# Designing a minibinder against a DUF4440 protein

The target is a bacterial DUF4440 domain-containing protein.

Target sequence: MRNFGIKVLGIVSLTLGLTLSGCQSDLADTTGDTGTQAEVESLRAAALAYQEAASSKNAAAVVGMYDETAIMIPPNAAIVDEGLAGVEDYQFGFIVTPGVSLAFELVRAEVAASGDIGWTFAIGNITIEREGEEPGRDVVRDFHTWKKQSDGSWKIVVDMWNSGMPAG

Starting binder sequence: MKRIVYNVPPSQVLIAQILFGVEYVRVKPNGKKELVLVVKEVVEKRLPKYLKKKFEKYKTEEVEED

The two are predicted to dock like this:
Amino acid sequence: MRNFGIKVLGIVSLTLGLTLSGCQSDLADTTGDTGTQAEVESLRAAALAYQEAASSKNAAAVVGMYDETAIMIPPNAAIVDEGLAGVEDYQFGFIVTPGVSLAFELVRAEVAASGDIGWTFAIGNITIEREGEEPGRDVVRDFHTWKKQSDGSWKIVVDMWNSGMPAG
Amino acid sequence: MKRIVYNVPPSQVLIAQILFGVEYVRVKPNGKKELVLVVKEVVEKRLPKYLKKKFEKYKTEEVEED
Repeated sequence: MRNFGIKVLGIVSLTLGLTLSGCQSDLADTTGDTGTQAEVESLRAAALAYQEAASSKNAAAVVGMYDETAIMIPPNAAIVDEGLAGVEDYQFGFIVTPGVSLAFELVRAEVAASGDIGWTFAIGNITIEREGEEPGRDVVRDFHTWKKQSDGSWKIVVDMWNSGMPAG
Repeated sequence: MKRIVYNVPPSQVLIAQILFGVEYVRVKPNGKKELVLVVKEVVEKRLPKYLKKKFEKYKTEEVEED
């Protein structure tokens, strides 16, 4: 996992907590602004589950990964801002389109120090079959923000991506 | 030359762009939050039969260029 170097680290303050308990934080594993490795791994698992559901054309499973307040921001299209009904309409319309194939590479996952908000970045490869021609292709940059639920699962709150195709 | 206007749901915008490269897409200002794909007639004529059939229900107007 790769962490950004965050300017507001606050690391000196954490050292004072050790004098109260006799325990010392592992400062190498916390930068003051990141969640635990366990939280990051759970977010990673959620992102991979999302990607597998999408690649398997399981639109219902994909929709189930979204928070009820989720917003989708597709490239060159209106924001989808109508809760799960909007997400369902989009994802079924996109994923079940004949000849559409999705494959992902999870690049990065990060969790805030709070442990309940995180983000993921993935590369999405979209291939669409064309009769008698080479497939249509796009390589999208796929960014999700996630919120951890009370049951420990992660739900997507914002789903934004852009197209790798040249501007028209 | 003609331009063909399609009123598409958001889920179909990227699909159309990948499949046949569209001239532009816009959100209508009338408050209906709909997407409008505008395609040159020459591009539309080259679409596969199944795509023409799929997008026919979204076709709303043909616009002549001056």

All structures and outcomes here are computed predictions, plausible but not verified by measurement.

## Variant 1

True or false: L14Q/K33G strengthens binding to the target.

Result: True, predicted binding improves. In the binder's first helix, Leu14 rests against target Pro75. Gln14 keeps that contact and adds hydrogen bonds to target Asp138 and Trp161, which leucine's side chain cannot make. These likely explain the gain, since loop position 33 makes no steady contact before or after. Both changes enter the parent sequence, the running best on which each variant is built.

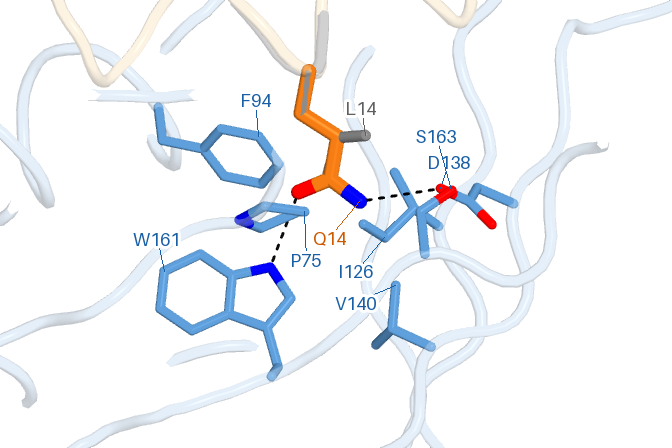
L14Q near target Pro75, Asp138 and Trp161, with the old side chain gray, the new one orange and target residues blue. Each close-up shows one of several predicted models, with close polar atoms joined by dashes; the text goes by what most predictions agree on, which may be fewer bonds.

## Variant 2

Does Q17Y/I18V improve complementarity at the interface?

Result: No, predicted binding worsens sharply. In the parent's first helix, Gln17 touches target Asn76, while Ile18 lies against target Ile126, Ile128 and Gly136 through Asp138. The variant cannot be placed reliably, so crowding by tyrosine or underfilling by valine is only a guess.

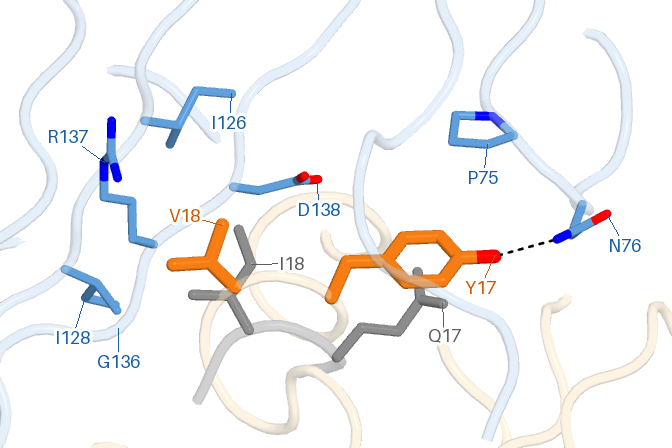
Q17Y/I18V with target Asn76, Ile126, Ile128 and Asp138.

## Variant 3

How would binding shift if the binder took on G33R/K53D?

Result: It would likely weaken. Binder Arg33 gains a backbone hydrogen bond with target Ala78, but nearby binder Leu35 loses target Ala77. Position 53, in the third helix, has no steady contact either way. This trade does not clearly explain the decline.

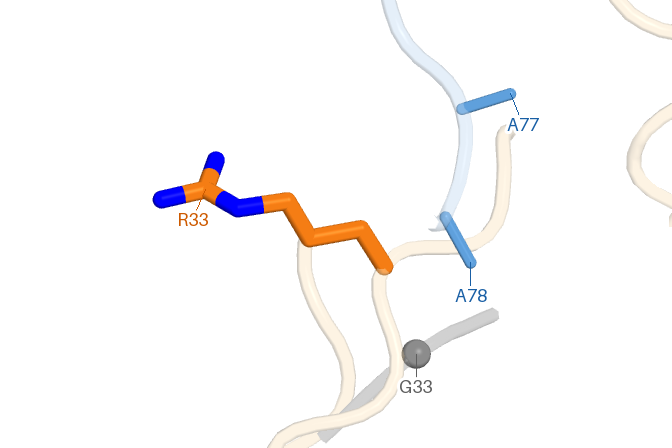
G33R beside target Ala77 and Ala78, with the old binder overlaid on the new pose.

## Variant 4

True or false: I15F/I18Y strengthens binding.

Result: False; predicted binding gets much weaker. The parent's Ile15 nestles against target Phe94, Thr97 and Ile128, a helical turn from binder Ile18. Aromatic rings at both positions may overfill this patch, though the variant yields no dependable structure.

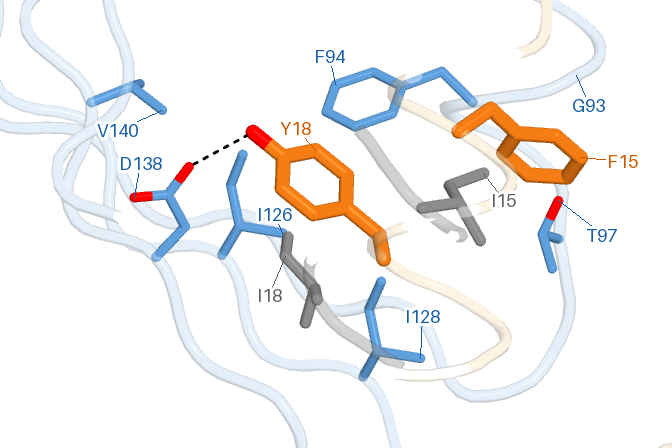
I15F/I18Y with target Phe94, Thr97, Ile126 and Ile128.

## Variant 5

Does Q14W/I18E improve the fit to the target?

Result: No, modelled binding is far worse. Binder Trp14 spreads across target Pro75, Phe94, Ile126 and Trp161 but forfeits glutamine's hydrogen bonds. Binder Glu18 brings its negative charge near target Asp138, probably causing repulsion. The binder shifts, and its Pro10 and Ser11 leave target Tyr90.

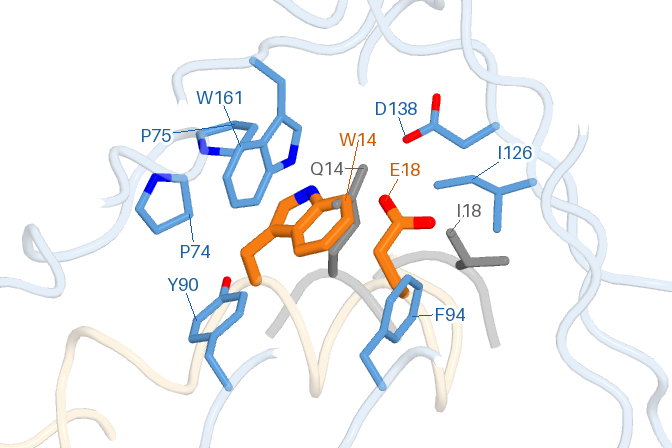
Q14W/I18E among target Pro75, Phe94, Asp138 and Trp161.

## Variant 6

How would binding respond to I18F/E23L?

Result: It would likely weaken greatly. Compared with isoleucine, binder Phe18 reaches target Met165 but loses Ile126, and binder Ile15 comes off target Ile128. The rigid ring may disturb this hydrophobic cluster. Closer contact between the binder's loop residue Leu23 and target Gly168 does not compensate.

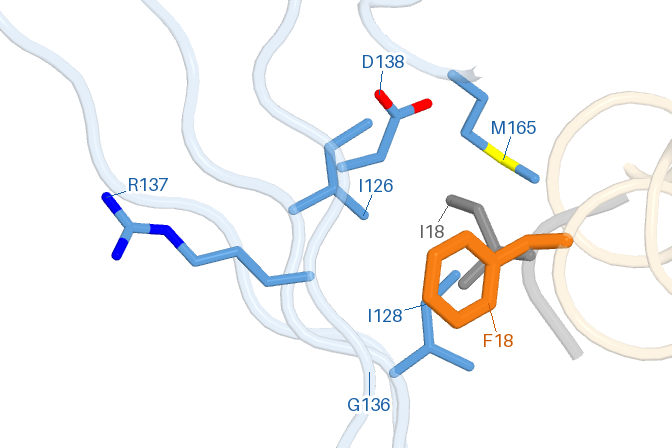
I18F with target Ile126, Ile128 and Met165.

## Variant 7

True or false: Q14N/I18F tightens binding.

Result: False; computed binding falls steeply, and the binder's placement is uncertain. Asparagine is a carbon shorter than glutamine and may not reach target Asp138 and Trp161, but its effect cannot be separated from the phenylalanine's.

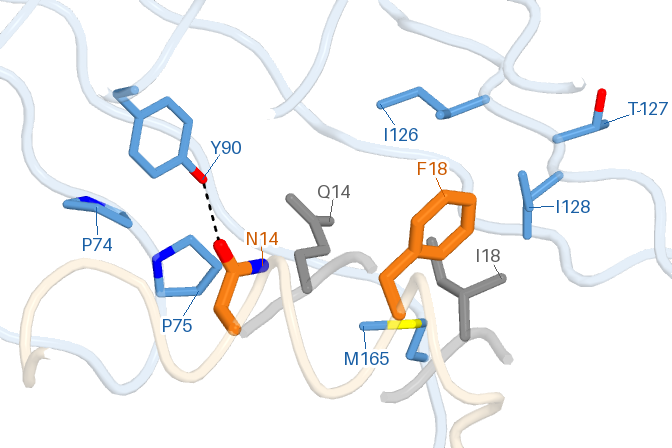
Q14N/I18F with target Pro75, Ile126, Ile128 and Met165.

## Variant 8

Does Q14S/I15E improve complementarity?

Result: No, predicted binding worsens greatly, with no trustworthy structure to inspect. Serine is probably too short for the hydrogen bonds of binder Gln14, while glutamate would put a charge against the target's nonpolar Phe94 and Ile128.

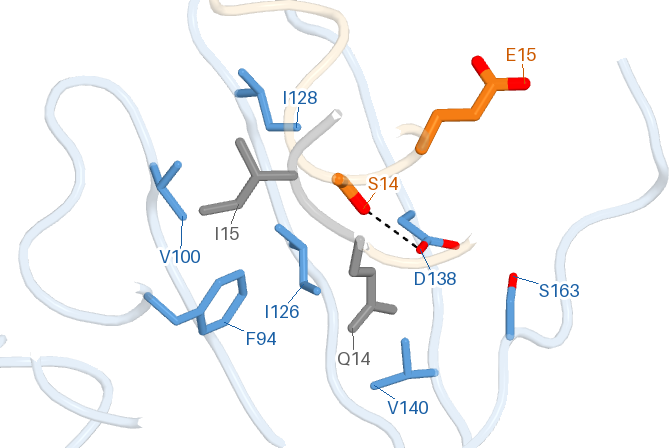
Q14S/I15E with target Phe94, Ile128 and Asp138.

## Variant 9

How would binding shift with S11T/Q17N?

Result: It would probably become much weaker. In the parent's first helix, Ser11 sits against target Tyr90, Gly93 and Phe94, where threonine's extra methyl might not fit. Shortening binder Gln17 might cost its contact with target Asn76. The variant's pose is too uncertain to check either idea.

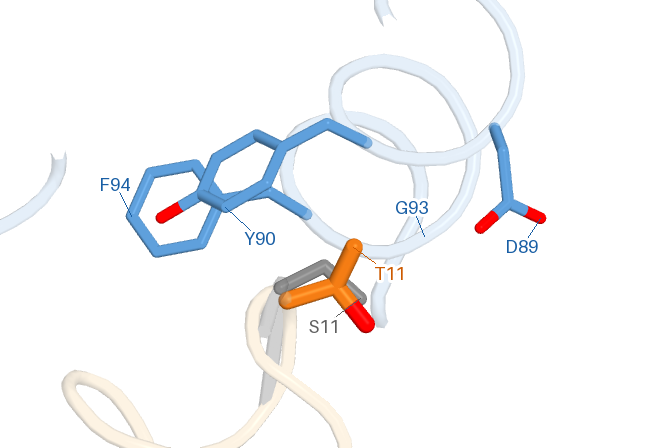
S11T beside target Tyr90, Gly93 and Phe94.

## Variant 10

True or false: I15L/I18W strengthens binding.

Result: False; binding is expected to be far weaker, and no reliable arrangement emerges. Both replacements remain hydrophobic, which suggests that size and shape also matter around target Ile126 and Ile128.

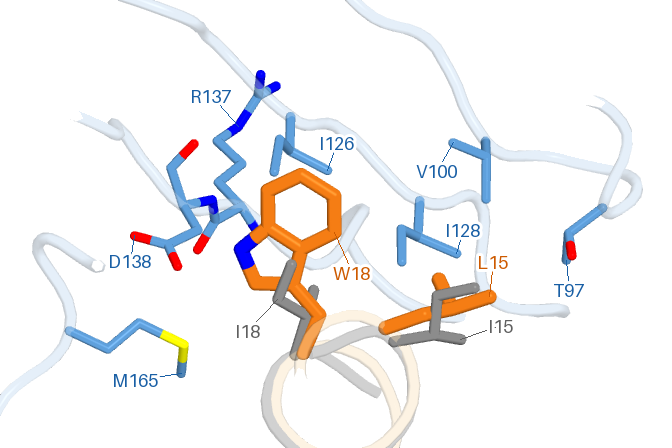
I15L/I18W near target Thr97, Ile126 and Ile128, with the variant overlaid on the earlier design's pose.

## Variant 11

Does I18Q/E23N make the interface more complementary?

Result: No, predicted binding worsens. Binder Gln18 hydrogen-bonds to target Asp138 and makes a backbone hydrogen bond with Arg130, but gives up target Ile126. Binder Gln14 loses target Pro75, and position 23 no longer grazes target Gly168. The new polar bonds may not repay the lost nonpolar packing.

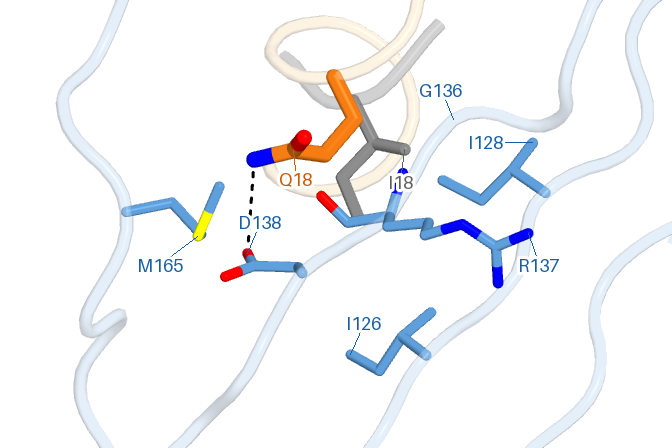
I18Q with target Ile126, Ile128 and Asp138.

## Variant 12

How would binding shift if the binder took on Q14N/L19W?

Result: It would likely weaken severely. The parent's Leu19, in the first helix, lies against target Ile128 and Arg130, with a backbone hydrogen bond to the latter. Tryptophan may be too bulky there, and binder Asn14 too short, but no credible pose is available to show it.

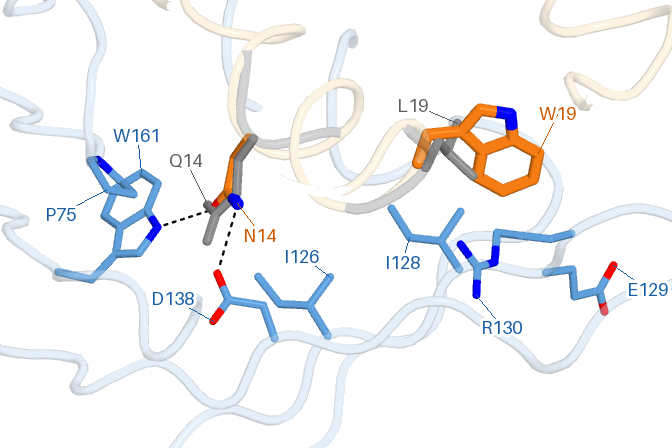
Q14N/L19W with target Ile128, Arg130, Asp138 and Trp161.

## Variant 13

True or false: L35Y/L51H strengthens binding.

Result: True, predicted binding improves. On the binder's third strand, Tyr35 keeps leucine's contact with target Ala77 and adds a hydrogen bond to the Ala78 backbone. In its third helix, His51 bonds to the backbone of target Pro98, where leucine had no steady contact. Binder Gln14 also gains target Phe94, though binder Val13 loses target Ala77. Either new side chain may help by satisfying exposed backbone groups, and both join the parent sequence.

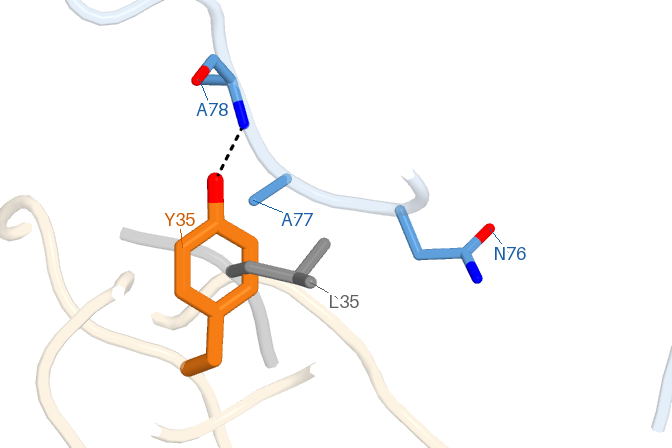
L35Y beside target Asn76, Ala77 and Ala78.

## Variant 14

Does Q17T/E23L improve the fit at the interface?

Result: No, modelled binding is much worse. The parent's Gln17 now hydrogen-bonds to target Asn76, whereas Thr17 only brushes target Met165. Binder Leu23 makes no lasting contact, and binder Gln14 loses target Phe94. Threonine's short reach and lower helix propensity are plausible causes.

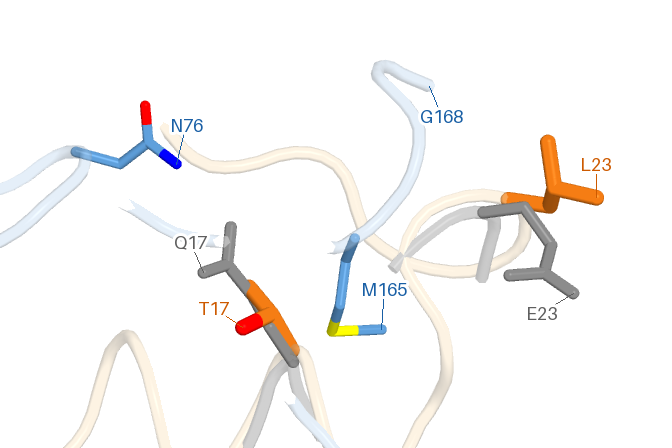
Q17T/E23L with target Asn76, Met165 and Gly168.

## Variant 15

How would binding respond to Q12L/Y50E?

Result: It would likely weaken sharply. In the binder's first helix, Leu12 cannot reproduce glutamine's hydrogen bond to the backbone of target Gly93. In its third, Glu50 still touches target Pro98 but loses tyrosine's bond to target Glu129. These losses seem to outweigh new contacts, including a bond from binder Lys54 to target Gly93.

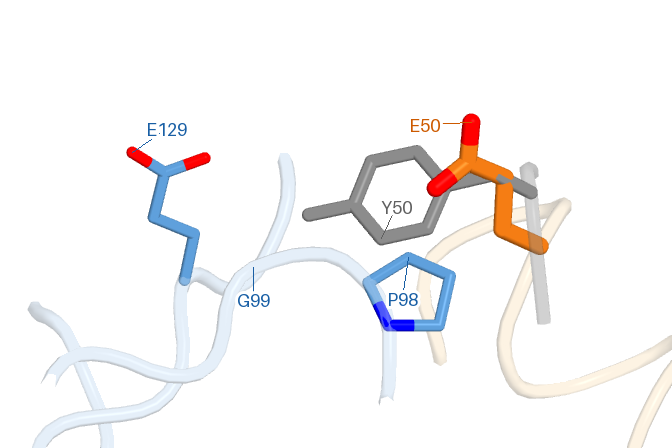
Y50E beside target Pro98, Gly99 and Glu129.

## Variant 16

True or false: R46Q/P48A tightens binding.

Result: False; predicted binding gets far weaker. Arg46, in the binder's second helix, forms a salt bridge with target Glu133 and a backbone hydrogen bond with Glu131. Neutral Gln46 only skims both, apparently losing more than it gains by removing a like charge near target Arg130. Binder position 48 makes only faint contact either way, although proline may stiffen its loop.

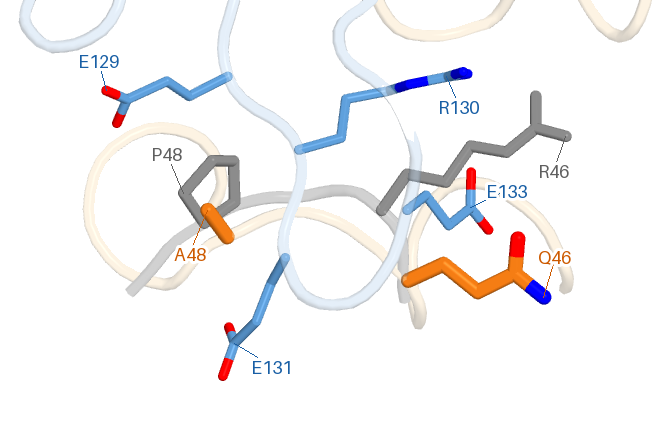
R46Q/P48A with target Arg130, Glu131 and Glu133.

## Variant 17

Does S11Y/I15Y improve complementarity?

Result: No, computed binding worsens greatly. Binder Tyr15 keeps isoleucine's partners, but Tyr11 holds only target Tyr90, losing Gly93 and Phe94. Binder Pro10 leaves target Tyr90, and binder Gln12 loses its bond to target Gly93, suggesting that the added bulk pries this end of the helix away.

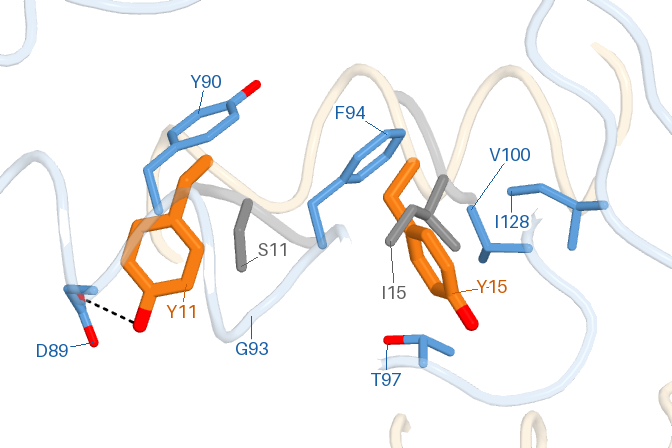
S11Y/I15Y with target Tyr90, Gly93, Phe94 and Ile128.

## Variant 18

How would binding shift with I18M/K59G?

Result: It would probably strengthen. Binder Met18 keeps target Ile126, Arg137, Asp138 and Met165, and trades Ile128 and Gly136 for Phe94. A flexible, unbranched hydrophobic chain may suit this surface, and loop position 59 makes no steady contact either way. Other contacts rearrange: binder Gln17 swaps its bond to target Asn76 for contact with Met165, and target Ala77 meets binder Val13 and Glu34 instead of Tyr35. Both changes enter the parent sequence.

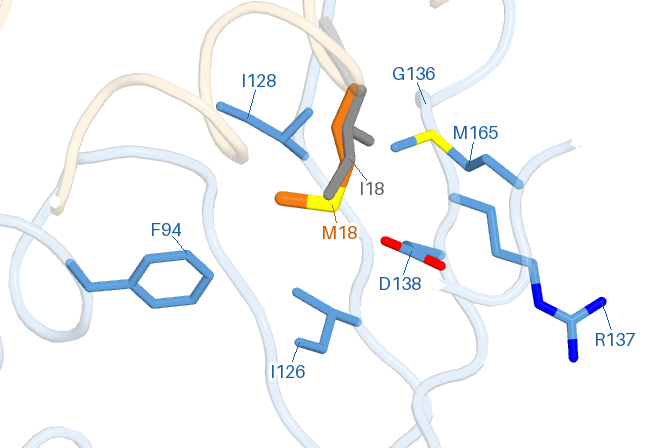
I18M among target Phe94, Ile126, Asp138 and Met165.

## Variant 19

True or false: L19V/R46V strengthens binding.

Result: False; predicted binding gets weaker. Binder Val19 keeps target Ile128 but exchanges packing against Arg130 for a backbone hydrogen bond. Binder Val46 touches target Glu133 without arginine's salt bridge or its bond to target Glu131. Binder Ile15 also loses target Thr97 and Ile128. Either shortened side chain could be responsible.

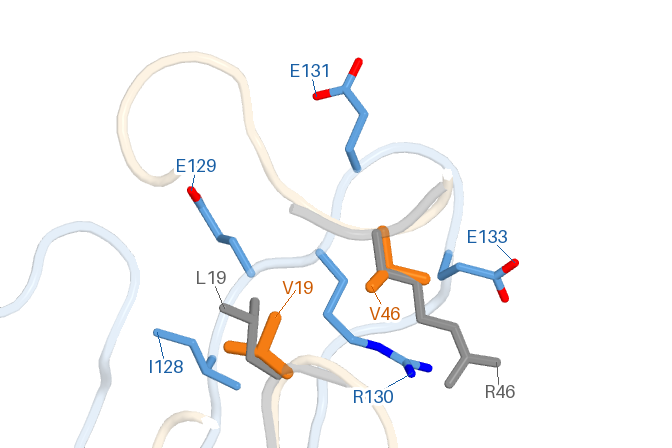
L19V/R46V with target Ile128, Arg130, Glu131 and Glu133.

## What this target wants from a binder

The best design carries L14Q/I18M/K33G/L35Y/L51H/K59G. It has a confidently modelled interface and is predicted to bind far better than the start.

Final binder sequence: MKRIVYNVPPSQVQIAQMLFGVEYVRVKPNGKGEYVLVVKEVVEKRLPKYHKKKFEKYGTEEVEED

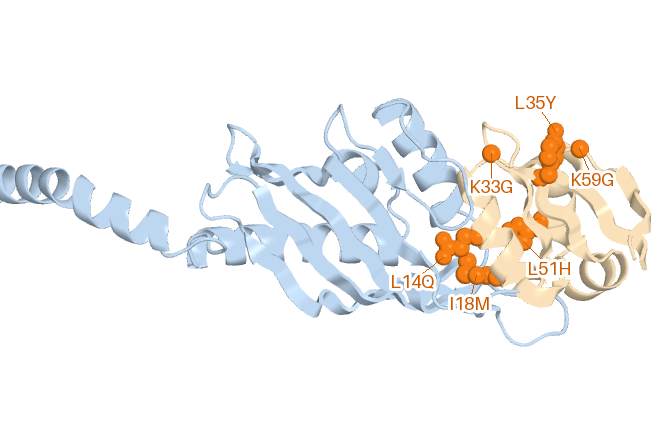
The final complex, with the target pale blue, the binder pale orange and side chains that differ from the start as orange spheres.

Because changes come in pairs, preferences at single positions are inferences. The binder's first helix carries most of the interface. The predictions favor glutamine at 14, long enough to bond with target Asp138 and Trp161, and flexible, hydrophobic methionine at 18. Around these, they favor keeping a small serine at 11, glutamines at 12 and 17, and aliphatic Ile15 and Leu19 against target Ile128.

Beyond that helix, they favor a positive Arg46 facing target Glu133, and hydrogen-bonding rings, Tyr50 and His51, facing target Glu129 and Pro98. The role of binder Tyr35 is less certain, since its contacts do not persist in the final design.

The predictions argue against aromatic bulk at binder positions 11, 14, 15, 18 and 19, negative charge at 15 or 18, and shorter side chains at 14, 17 or 46.